Q: A methionine on one helix of glia maturation factor beta lies amid the site where a 79-residue minibinder rests two helices of its own. How does that fit respond to replacements?

The target: MSESLVVCDVAEDLVEKLRKFRFRKETNNAAIIMKIDKDKRLVVLDEELEGISPDELKDELPERQPRFIVYSYKYQHDDGRVSYPLCFIFSSPVGCKPEQQMMYAGSKNKLVQTAELTKVFEIRNTEDLTEEWLREKLGFFH

The starting binder: QEEEEEDDDDEDDEDEEEENRILEMMFRMFIAILMMQIRELRRRGGNSPAERFELRLLRDTLRTVAQIYAEFLRRAAQQ

Here is the predicted structure of the unmutated complex.
């Protein structure tokens, strides 16, 4: 019905890539950036990045287009422990086309469930994606 | 700076108004669907961690769509 008009499926090759990413064994930061192909009504791969800090990831995001990101962040805890939380970040910048923003917002939950992630964050400006912001958000999951 | 009323401008205005009406209907419909989904989840309401996450995910999406809708209405009113 109207939900199907705004909810995009996840491309099969992207599903497999998300599965492999979830089980990656590397100990560096890494990101998968995803976008919606409006004509196919699919969430598809945009870019894969390795060794990228949160601030560098910010620079890879378009300022006037939404994106979905799955990010493996090397989190160094105050007590010396290191963990590699997987984060889902929805970037929906102010100023994007409303139809585009609606398609992304409507497709977010299906993609989150496909990626099997539970740490889900949203930003309304790409400048909000900073290491300080991410560490604060991840601190609530101790 | 005044009478620039080109023919293309008139056609674009009518198409844009129709697109805006369609988008407004879609936003309102999607918000209503999200509100119904939240209500249904609460009515069936377990309190497991998975159910709390699903409810949080729906509430987050509703807030985001409402913000996008408010921005859409503001921009449409300014044009």
């Amino acid at each position: 019905m109207s939900e199907s008009l705004v909810v995009c499926d996840v491309a099969e090759d992207l599903v497999e890539k998300l599965r492999k990413f979830r089980f990656r064994k590397e100990t560096n930061n890494a990101a998968i950036i995803m976008k919606i192909d409006k004509d196919k009504r699919l969430v598809v791969l945009d870019e894969e990045l390795e060794g990228i800090s949160p601030d560098e990831l910010k620079d890879e995001l378009p300022e006037r287009q939404p994106r979905f990101i799955v990010y493996s962040y090397k989190y160094q805890h105050d007590d010396g422990r290191v963990s590699y939380p997987l984060c889902f970040i929805f970037s929906s910048p102010v100023g994007c086309k409303p139809e585009q923003q609606m398609m992304y917002a409507g497709s977010k939950n299906k993609l989150v469930q496909t990626a099997e992630l539970t740490k889900v964050f949203e930003i309304r400006n790409t400048e909000d994606l900073t290491e300080e912001w991410l560490r604060e958000k991840l601190g609530f999951f101790h | 700076q005044e009478e620039e009323e080109e023919d293309d401008d008139d056609e674009d205005d009518e198409d844009e108004e129709e697109e805006n009406r369609i988008l407004e209907m879609m936003f309102r419909m999607f918000i209503a669907i999200l509100m119904m989904q939240i209500r249904e989840l609460r009515r069936r309401g377990g309190n497991s961690p998975a159910e709390r996450f699903e409810l949080r995910l729906l509430r987050d999406t509703l807030r985001t769509v409402a913000q996008i809708y408010a921005e859409f209405l503001r921009r449409a009113a300014q044009q």

A: All structures and binding effects here are computed, not measured in a laboratory. Each variant is compared with the baseline, the best design so far. Replaced residues are the binder's, and the partners they touch are the target's.

Q: The first variant is Phe27Tyr + Phe53Met + Leu57Ile + Arg75Ala. Phe27 lies against Pro98 and Met102, Phe53 and Leu57 share Val112 and Val120, and Arg75 hydrogen-bonds to Cys96's backbone.

A: It ranks far worse, with no reliable placement on the target. Disturbing both hydrophobic patches together may be too much.

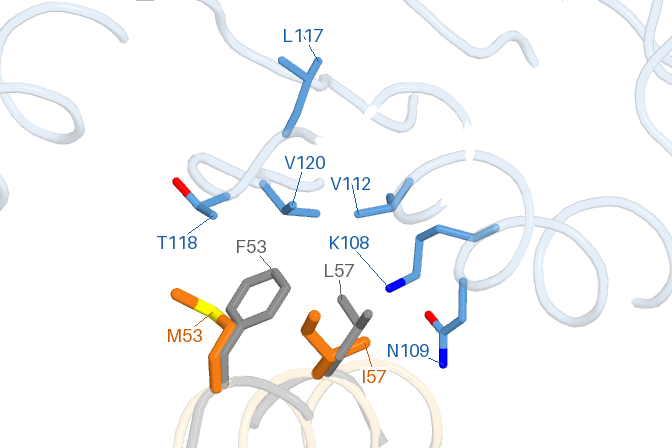
Leu57Ile and Phe53Met are overlaid on the earlier pose near Val112 and Val120, with old side chains gray, new ones orange and target residues blue. Dashes in these pictures mark polar contacts in a single prediction; a bond that most other predictions lack is treated as absent in the text.

Q: What about Phe27Trp + Phe30Tyr + Asp60Tyr + Phe72Met? Phe27 and Phe72 share Pro98, Phe30 meets the target's Val6 and Gly106, and Asp60 grazes Lys108 and Glu122.

A: A large predicted loss. The pose is uncertain, though the bulkier rings could plausibly crowd the interface.

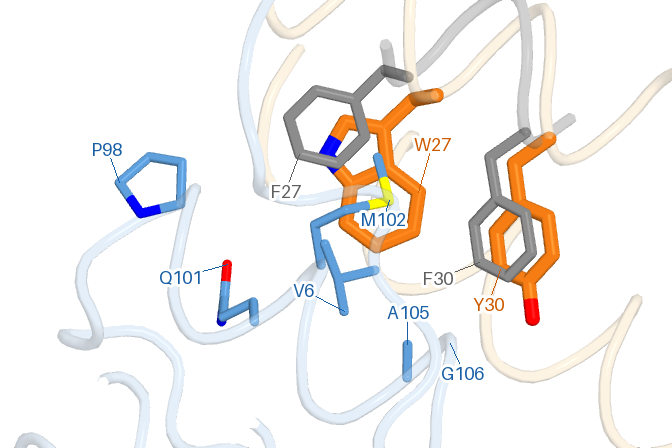
Phe30Tyr and Phe27Trp appear with the target's Val6, Pro98 and Met102.

Q: And Leu23Arg + Phe27Met + Gln37Lys + Glu71Gln? Leu23 touches Glu99, Phe27 covers Pro98 and Met102, Gln37 is free, and Glu71 meets Val94 and pairs with Arg124.

A: This comes out far behind in the prediction. Arg23 forms a salt bridge with Glu99 and Met27 keeps the ring's partners, but neutral Gln71 loses its own. That loss, or the missing ring, may outweigh the new bridge.

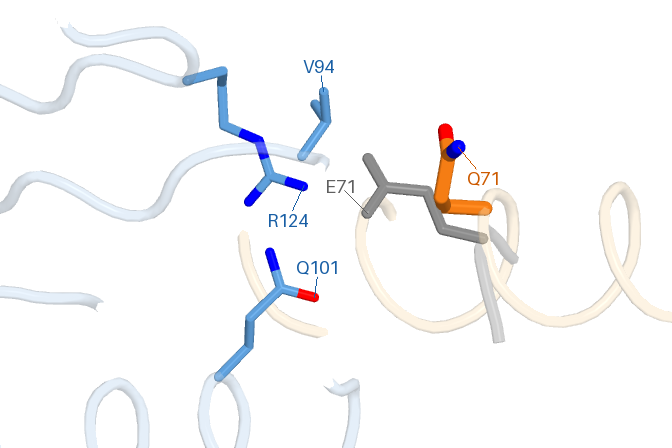
Glu71Gln is shown with Val94 and Arg124.

Q: Next is Glu2Asp + Ile22Arg + Met25Arg + Phe30Met. Only Phe30 has steady contacts, with the target's Val6 and Gly106.

A: It ranks better and becomes the baseline. Arg22 forms a salt bridge with Glu99, although the binder's Glu19 now sits near that like charge. Flexible Met30 settles against Met102 and Ala105. Either the charge pairing or the new packing could be responsible.

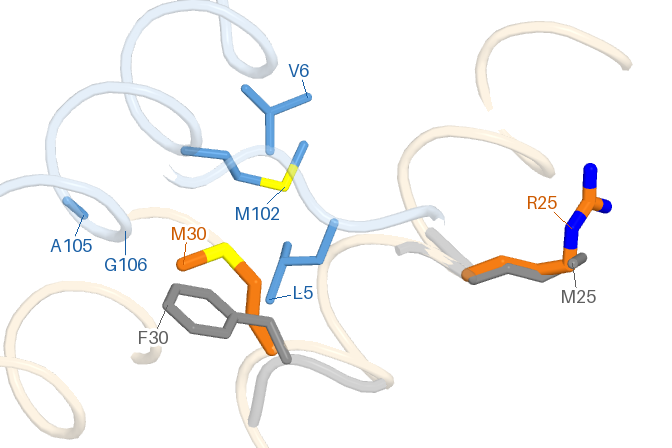
Phe30Met and Met25Arg appear with Met102, Ala105 and Gly106.

Q: How does Glu4Tyr + Ile33Ala + Gln37Met + Ile68Phe fare? Ile33 now touches the target's Met1, Ile68 lies on Gln101, and the others are free.

A: It is expected to enhance affinity, and all four replacements carry forward. Phe68 spans Ser92, Gln101 and Arg124, while Met37 reaches the target's Leu5. The added nonpolar coverage probably helps, though neither replacement is tested alone.

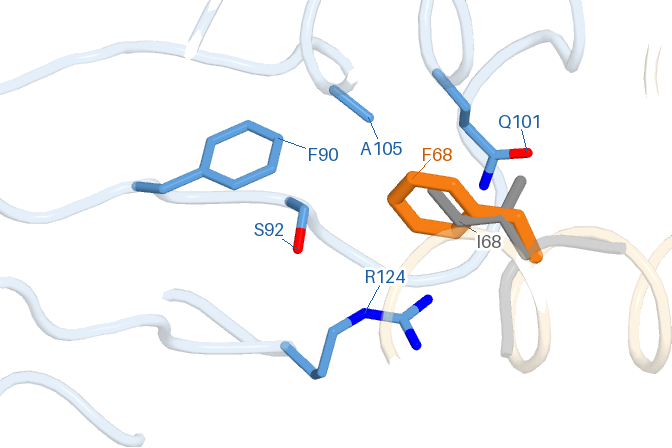
Ile68Phe is shown with Ser92, Gln101 and Arg124.

Q: Consider Arg22Lys + Phe27Ser + Thr61Ser + Val65Met. Arg22 pairs with Glu99, Phe27 covers Pro98 and Met102, Thr61 hydrogen-bonds to Lys108 and Asn109, and Val65 brushes Ala105.

A: This is a much poorer predicted binder. Lys22 drops the salt bridge, Ser27 loses Pro98, and Ser61 keeps only Asn109. Met65's new packing on Met102 and Ala105 apparently cannot compensate.

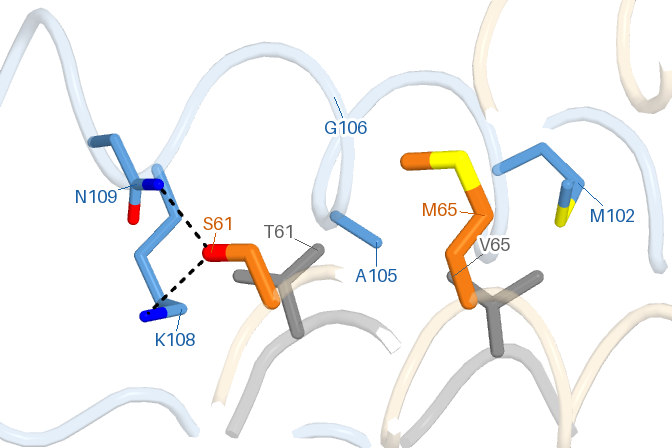
Thr61Ser and Val65Met appear with Met102, Ala105, Lys108 and Asn109.

Q: What of Asp15Glu + Arg56Phe + Gln67Thr + Phe68Met? Asp15 is free, Arg56 grazes Thr118, Gln67 grazes Arg124, and Phe68 spans Ser92, Gln101 and Arg124.

A: It ranks about level, so the baseline stays. Met68 lies against Phe90, Gln101 and Ala105, seemingly exchanging one adequate nonpolar fit for another.

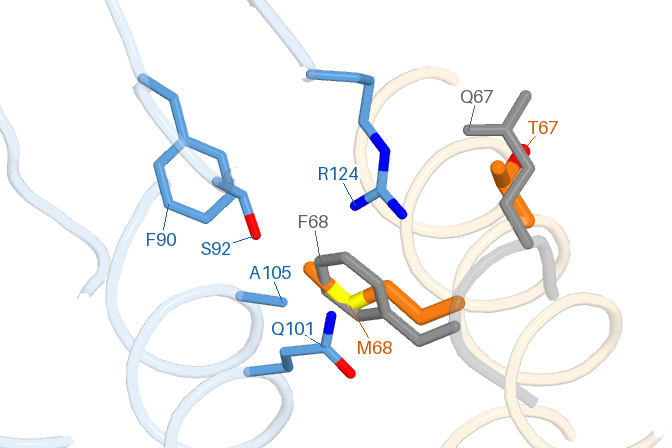
Phe68Met and Gln67Thr are shown with Phe90, Gln101 and Arg124.

Q: Now Glu19Ile + Arg56Pro + Phe68Thr + Phe72Leu. Glu19 is near Glu99, Arg56 skims Thr118, Phe68 lies across Gln101, and Phe72 rests on Pro98.

A: The predicted loss is large. Thr68 hydrogen-bonds to Gln101 but leaves Ser92 and Arg124, and the Arg22 salt bridge disappears. Leu72 still touches Pro98. Smaller side chains probably cover less surface, and proline may disrupt the second helix.

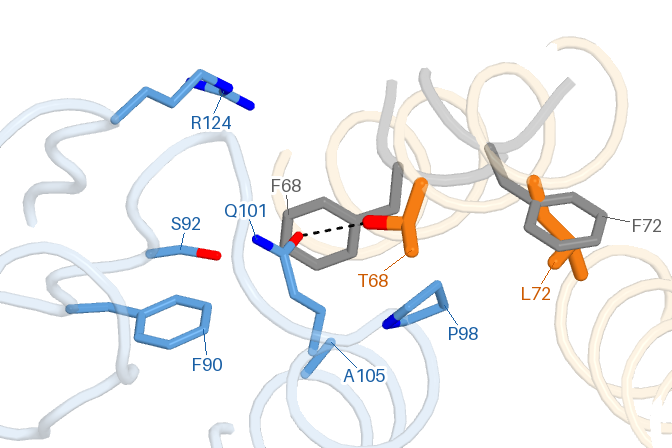
Phe68Thr and Phe72Leu appear with Pro98, Gln101 and Arg124.

Q: And Phe27Ile + Met30Gln + Leu57Gln + Gln67Ala? Phe27 and Met30 share Met102, Leu57 lies on Asn109, Val112 and Val120, and Gln67 brushes Arg124.

A: It ranks worse. Ile27 loses Pro98, Gln30 hydrogen-bonds to Met102's backbone but leaves Ala105, and Gln57 keeps only Val120. Polar amides likely suit these greasy surfaces poorly.

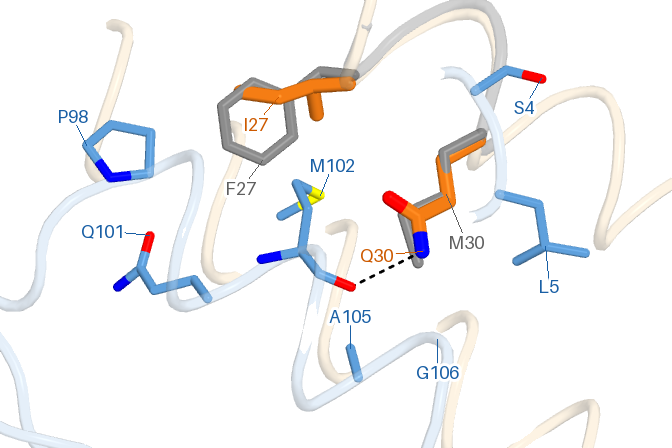
Met30Gln and Phe27Ile are shown with Pro98, Met102 and Ala105.

Q: Take Met30Asn + Leu57Tyr + Phe68Tyr + Arg75Leu. Met30 touches Met102, Ala105 and the target's Leu5, Leu57 the two valines, and Phe68 Gln101, while Arg75 skims Gly95 and Cys96.

A: It falls far behind in the prediction, and the pose shifts. Tyr68 hydrogen-bonds to Ser92 and Glu122, and Asn30 to Leu5's backbone, but Tyr57 leaves the valines and the binder's Phe53 loses Val112 and Thr118. The new bonds seem not to repay the lost packing.

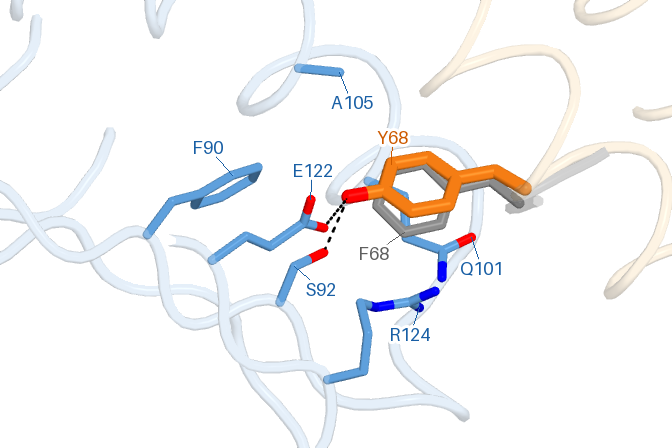
Phe68Tyr appears with Ser92, Gln101 and Glu122.

Q: What happens with Phe27Tyr + Met30Leu + Thr64Val + Phe72Ser? Phe27 and Phe72 share Pro98, Met30 reaches Met102 and Ala105, and Thr64 hydrogen-bonds to Glu122.

A: It is expected to reduce affinity sharply. Tyr27 and Ser72 both abandon Pro98, Leu30 misses Ala105, and Val64 lacks the hydroxyl for Glu122. Uncovering the proline is one likely cost.

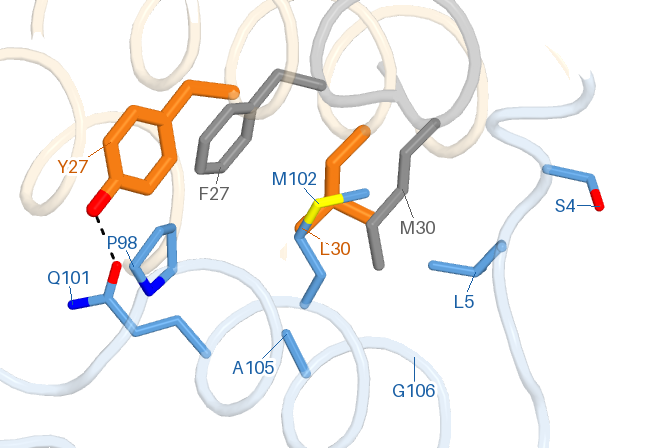
Met30Leu and Phe27Tyr are shown with Pro98, Met102 and Ala105.

Q: Next, Glu19Arg + Met29Leu + Ala33Gly + Leu57Phe. Glu19 faces Glu99, Met29 touches the target's Ser4, Ala33 grazes it, and Leu57 sits on the valines.

A: This ranks far worse. Arg19 turns a repulsion into a salt bridge, but Leu29 and Gly33 lose contact, and Phe57 leaves the valines for Lys108 and Asn109. The ring may fit poorly, and glycine tends to weaken helices.

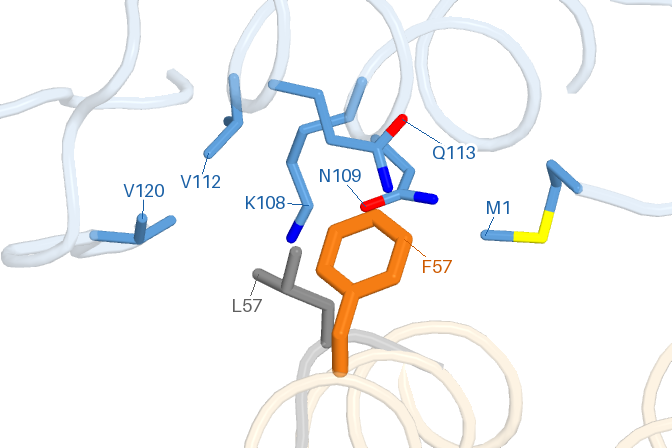
Leu57Phe appears with Lys108, Asn109, Val112 and Val120.

Q: How about Asp10Asn + Leu23Ile + Gln67Thr + Phe68Trp? Asp10 is free, Leu23 touches Pro98, Gln67 grazes Arg124, and Phe68 spans Ser92, Gln101 and Arg124.

A: A much poorer predicted binder results. Ile23 keeps Pro98, while Trp68 leaves Arg124 and adds Phe90 and Ala105. The contacts don't explain the drop, though tryptophan's bulk is a suspect.

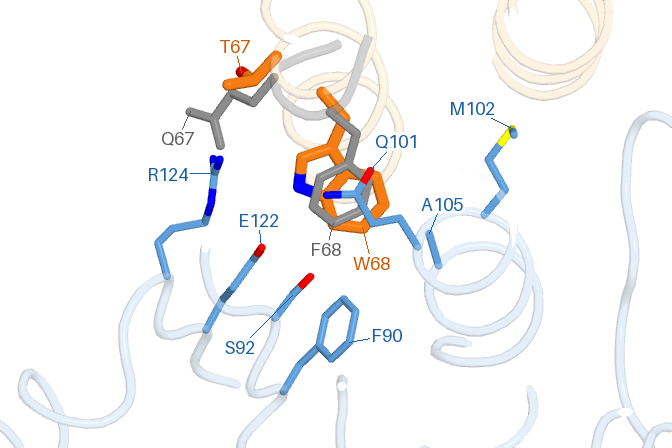
Phe68Trp and Gln67Thr are shown with Phe90, Gln101 and Arg124.

Q: And Asp9Ala + Leu23Ile + Phe68Met + Arg75Lys? Asp9 is free, Leu23 meets Pro98, Phe68 covers Gln101, and Arg75 skims Gly95 and Cys96.

A: The prediction is essentially unchanged. Ile23 holds Pro98, and Met68 again finds Phe90, Gln101 and Ala105. With isoleucine tolerated here, tryptophan becomes the likelier cause of the preceding loss.

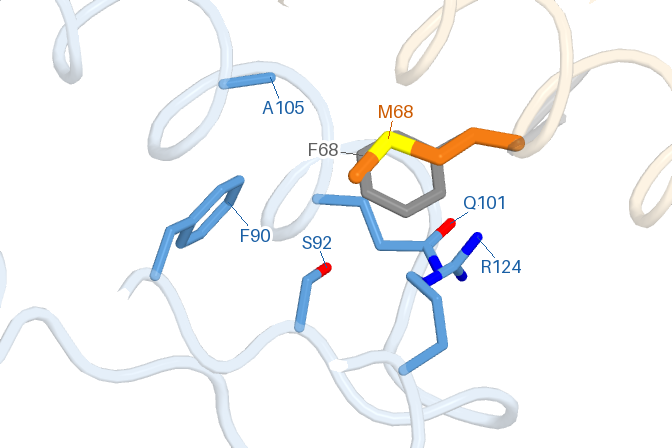
Phe68Met appears with Phe90, Gln101 and Ala105.

Q: What about Leu23Ile + Glu24Ala + Thr64Ser + Phe68Met? Leu23 and Phe68 have those same partners, Glu24 is free, and Thr64 hydrogen-bonds to Glu122.

A: It comes out roughly even in the prediction. Ser64 retains the bond to Glu122, suggesting a hydroxyl is enough. The binder's Glu71 loses its salt bridge and touches Val94 instead, so that bridge looks dispensable here.

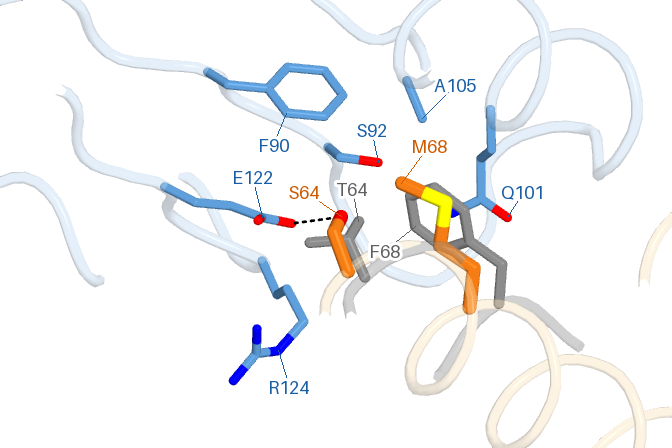
Phe68Met and Thr64Ser are shown with Phe90, Gln101 and Glu122.

Q: Consider Phe27His + Phe53Asp + Leu58Gln + Thr64Arg. Phe27 covers Pro98 and Met102, Phe53 covers Val112, Thr118 and Val120, Leu58 brushes Asn109, and Thr64 bonds to Glu122.

A: A heavy predicted loss, with no dependable pose. Putting polar or charged groups against both hydrophobic patches is the probable trouble.

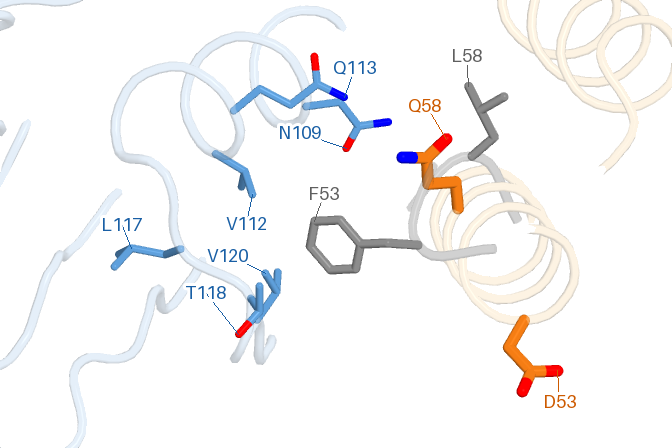
Phe53Asp and Leu58Gln are overlaid on the earlier pose near Asn109, Val112 and Val120.

Q: And Leu57Met + Leu58Asn + Phe68His + Phe72Asn? Leu57 lies on Asn109 and the valines, Leu58 grazes Asn109, Phe68 spans Ser92, Gln101 and Arg124, and Phe72 touches Pro98.

A: It comes out behind in the prediction. Met57 keeps the packing partners but loses a backbone hydrogen bond to Asn109. His68 hydrogen-bonds to Ser92 and Gln101, and Asn72 stays on Pro98. Burying these more polar groups may cost more than their bonds return.

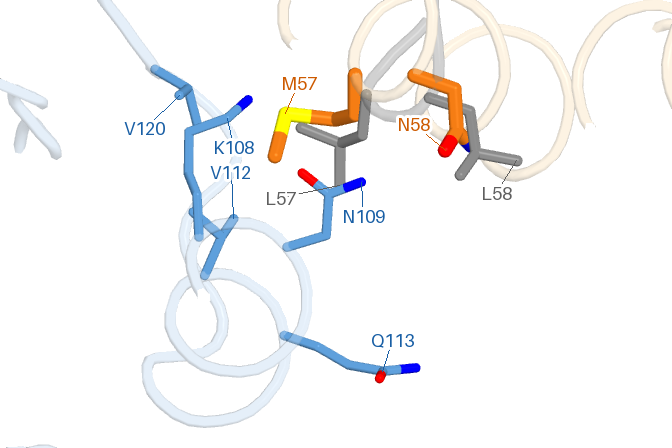
Leu57Met and Leu58Asn appear with Asn109, Val112 and Val120.

Q: Now Glu19Phe + Phe27His + Leu57Ile + Glu71Ile. Glu19 neighbors Glu99, Phe27 covers Pro98 and Met102, Leu57 covers the valines, and Glu71 pairs with Arg124.

A: It ranks far worse, and its placement is unresolved. Positions 27 and 57 again change together, a plausible but unproven cause.

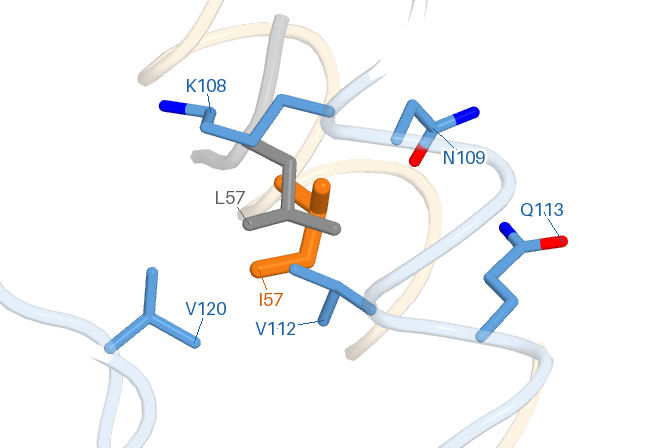
Leu57Ile is shown with Asn109, Val112 and Val120.

Q: What of Phe27Val + Ala33Val + Leu57Phe + Leu58Met? Phe27 and Leu57 hold those same patches, Ala33 skims the target's Ser4, and Leu58 skims Asn109.

A: This is expected to reduce affinity greatly, and no trustworthy pose emerges. Valine may be too short at 27, and phenylalanine too bulky at 57.

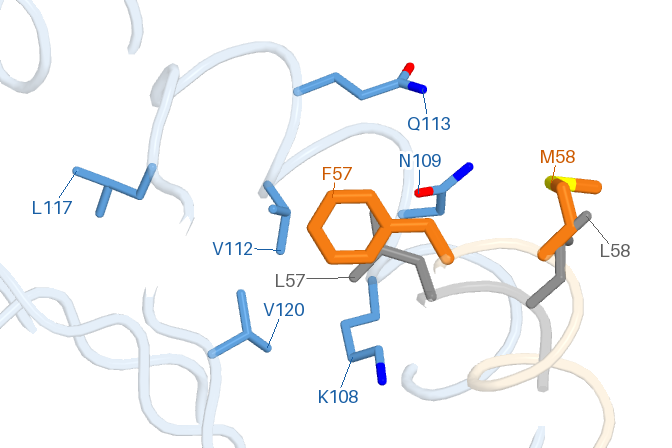
Leu57Phe and Leu58Met appear with Asn109, Val112 and Val120.

Q: Which design ranks best overall?

A: The one carrying Glu2Asp + Glu4Tyr + Ile22Arg + Met25Arg + Phe30Met + Ile33Ala + Gln37Met + Ile68Phe. It ranks better than the start, with a confidently predicted interface.

Its sequence: QDEYEEDDDDEDDEDEEEENRRLERMFRMMIAALMMMIRELRRRGGNSPAERFELRLLRDTLRTVAQFYAEFLRRAAQQ

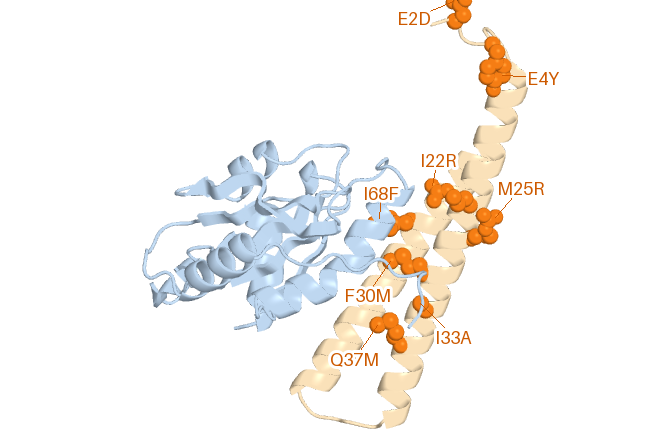
The final complex shows the target in pale blue, the binder in pale orange, and side chains that differ from the start as orange spheres.

Q: What does this target want from a binder?

A: The predictions favor nonpolar cover on two patches. Around the target's Pro98, Met102 and Ala105, they favor the binder's Phe27, Phe72 and flexible Met30. On the target's Val112 and Val120, they favor Phe53 and Leu57. Every variant altering Phe27, Phe53, Leu57 or Phe72 ranks worse, though always with other replacements present. Position 68 suits phenylalanine or methionine beside the target's Gln101, and Met37 adds contact with its Leu5.

Among polar contacts, the favored designs pair Arg22 with the target's Glu99, Thr61 with Lys108 and Asn109, and a hydroxyl at 64 with Glu122. The predictions argue against aromatic rings at 57, tryptophan or polar side chains at 68, proline or glycine within the helices, and trading hydrophobic packing for extra hydrogen bonds or salt bridges.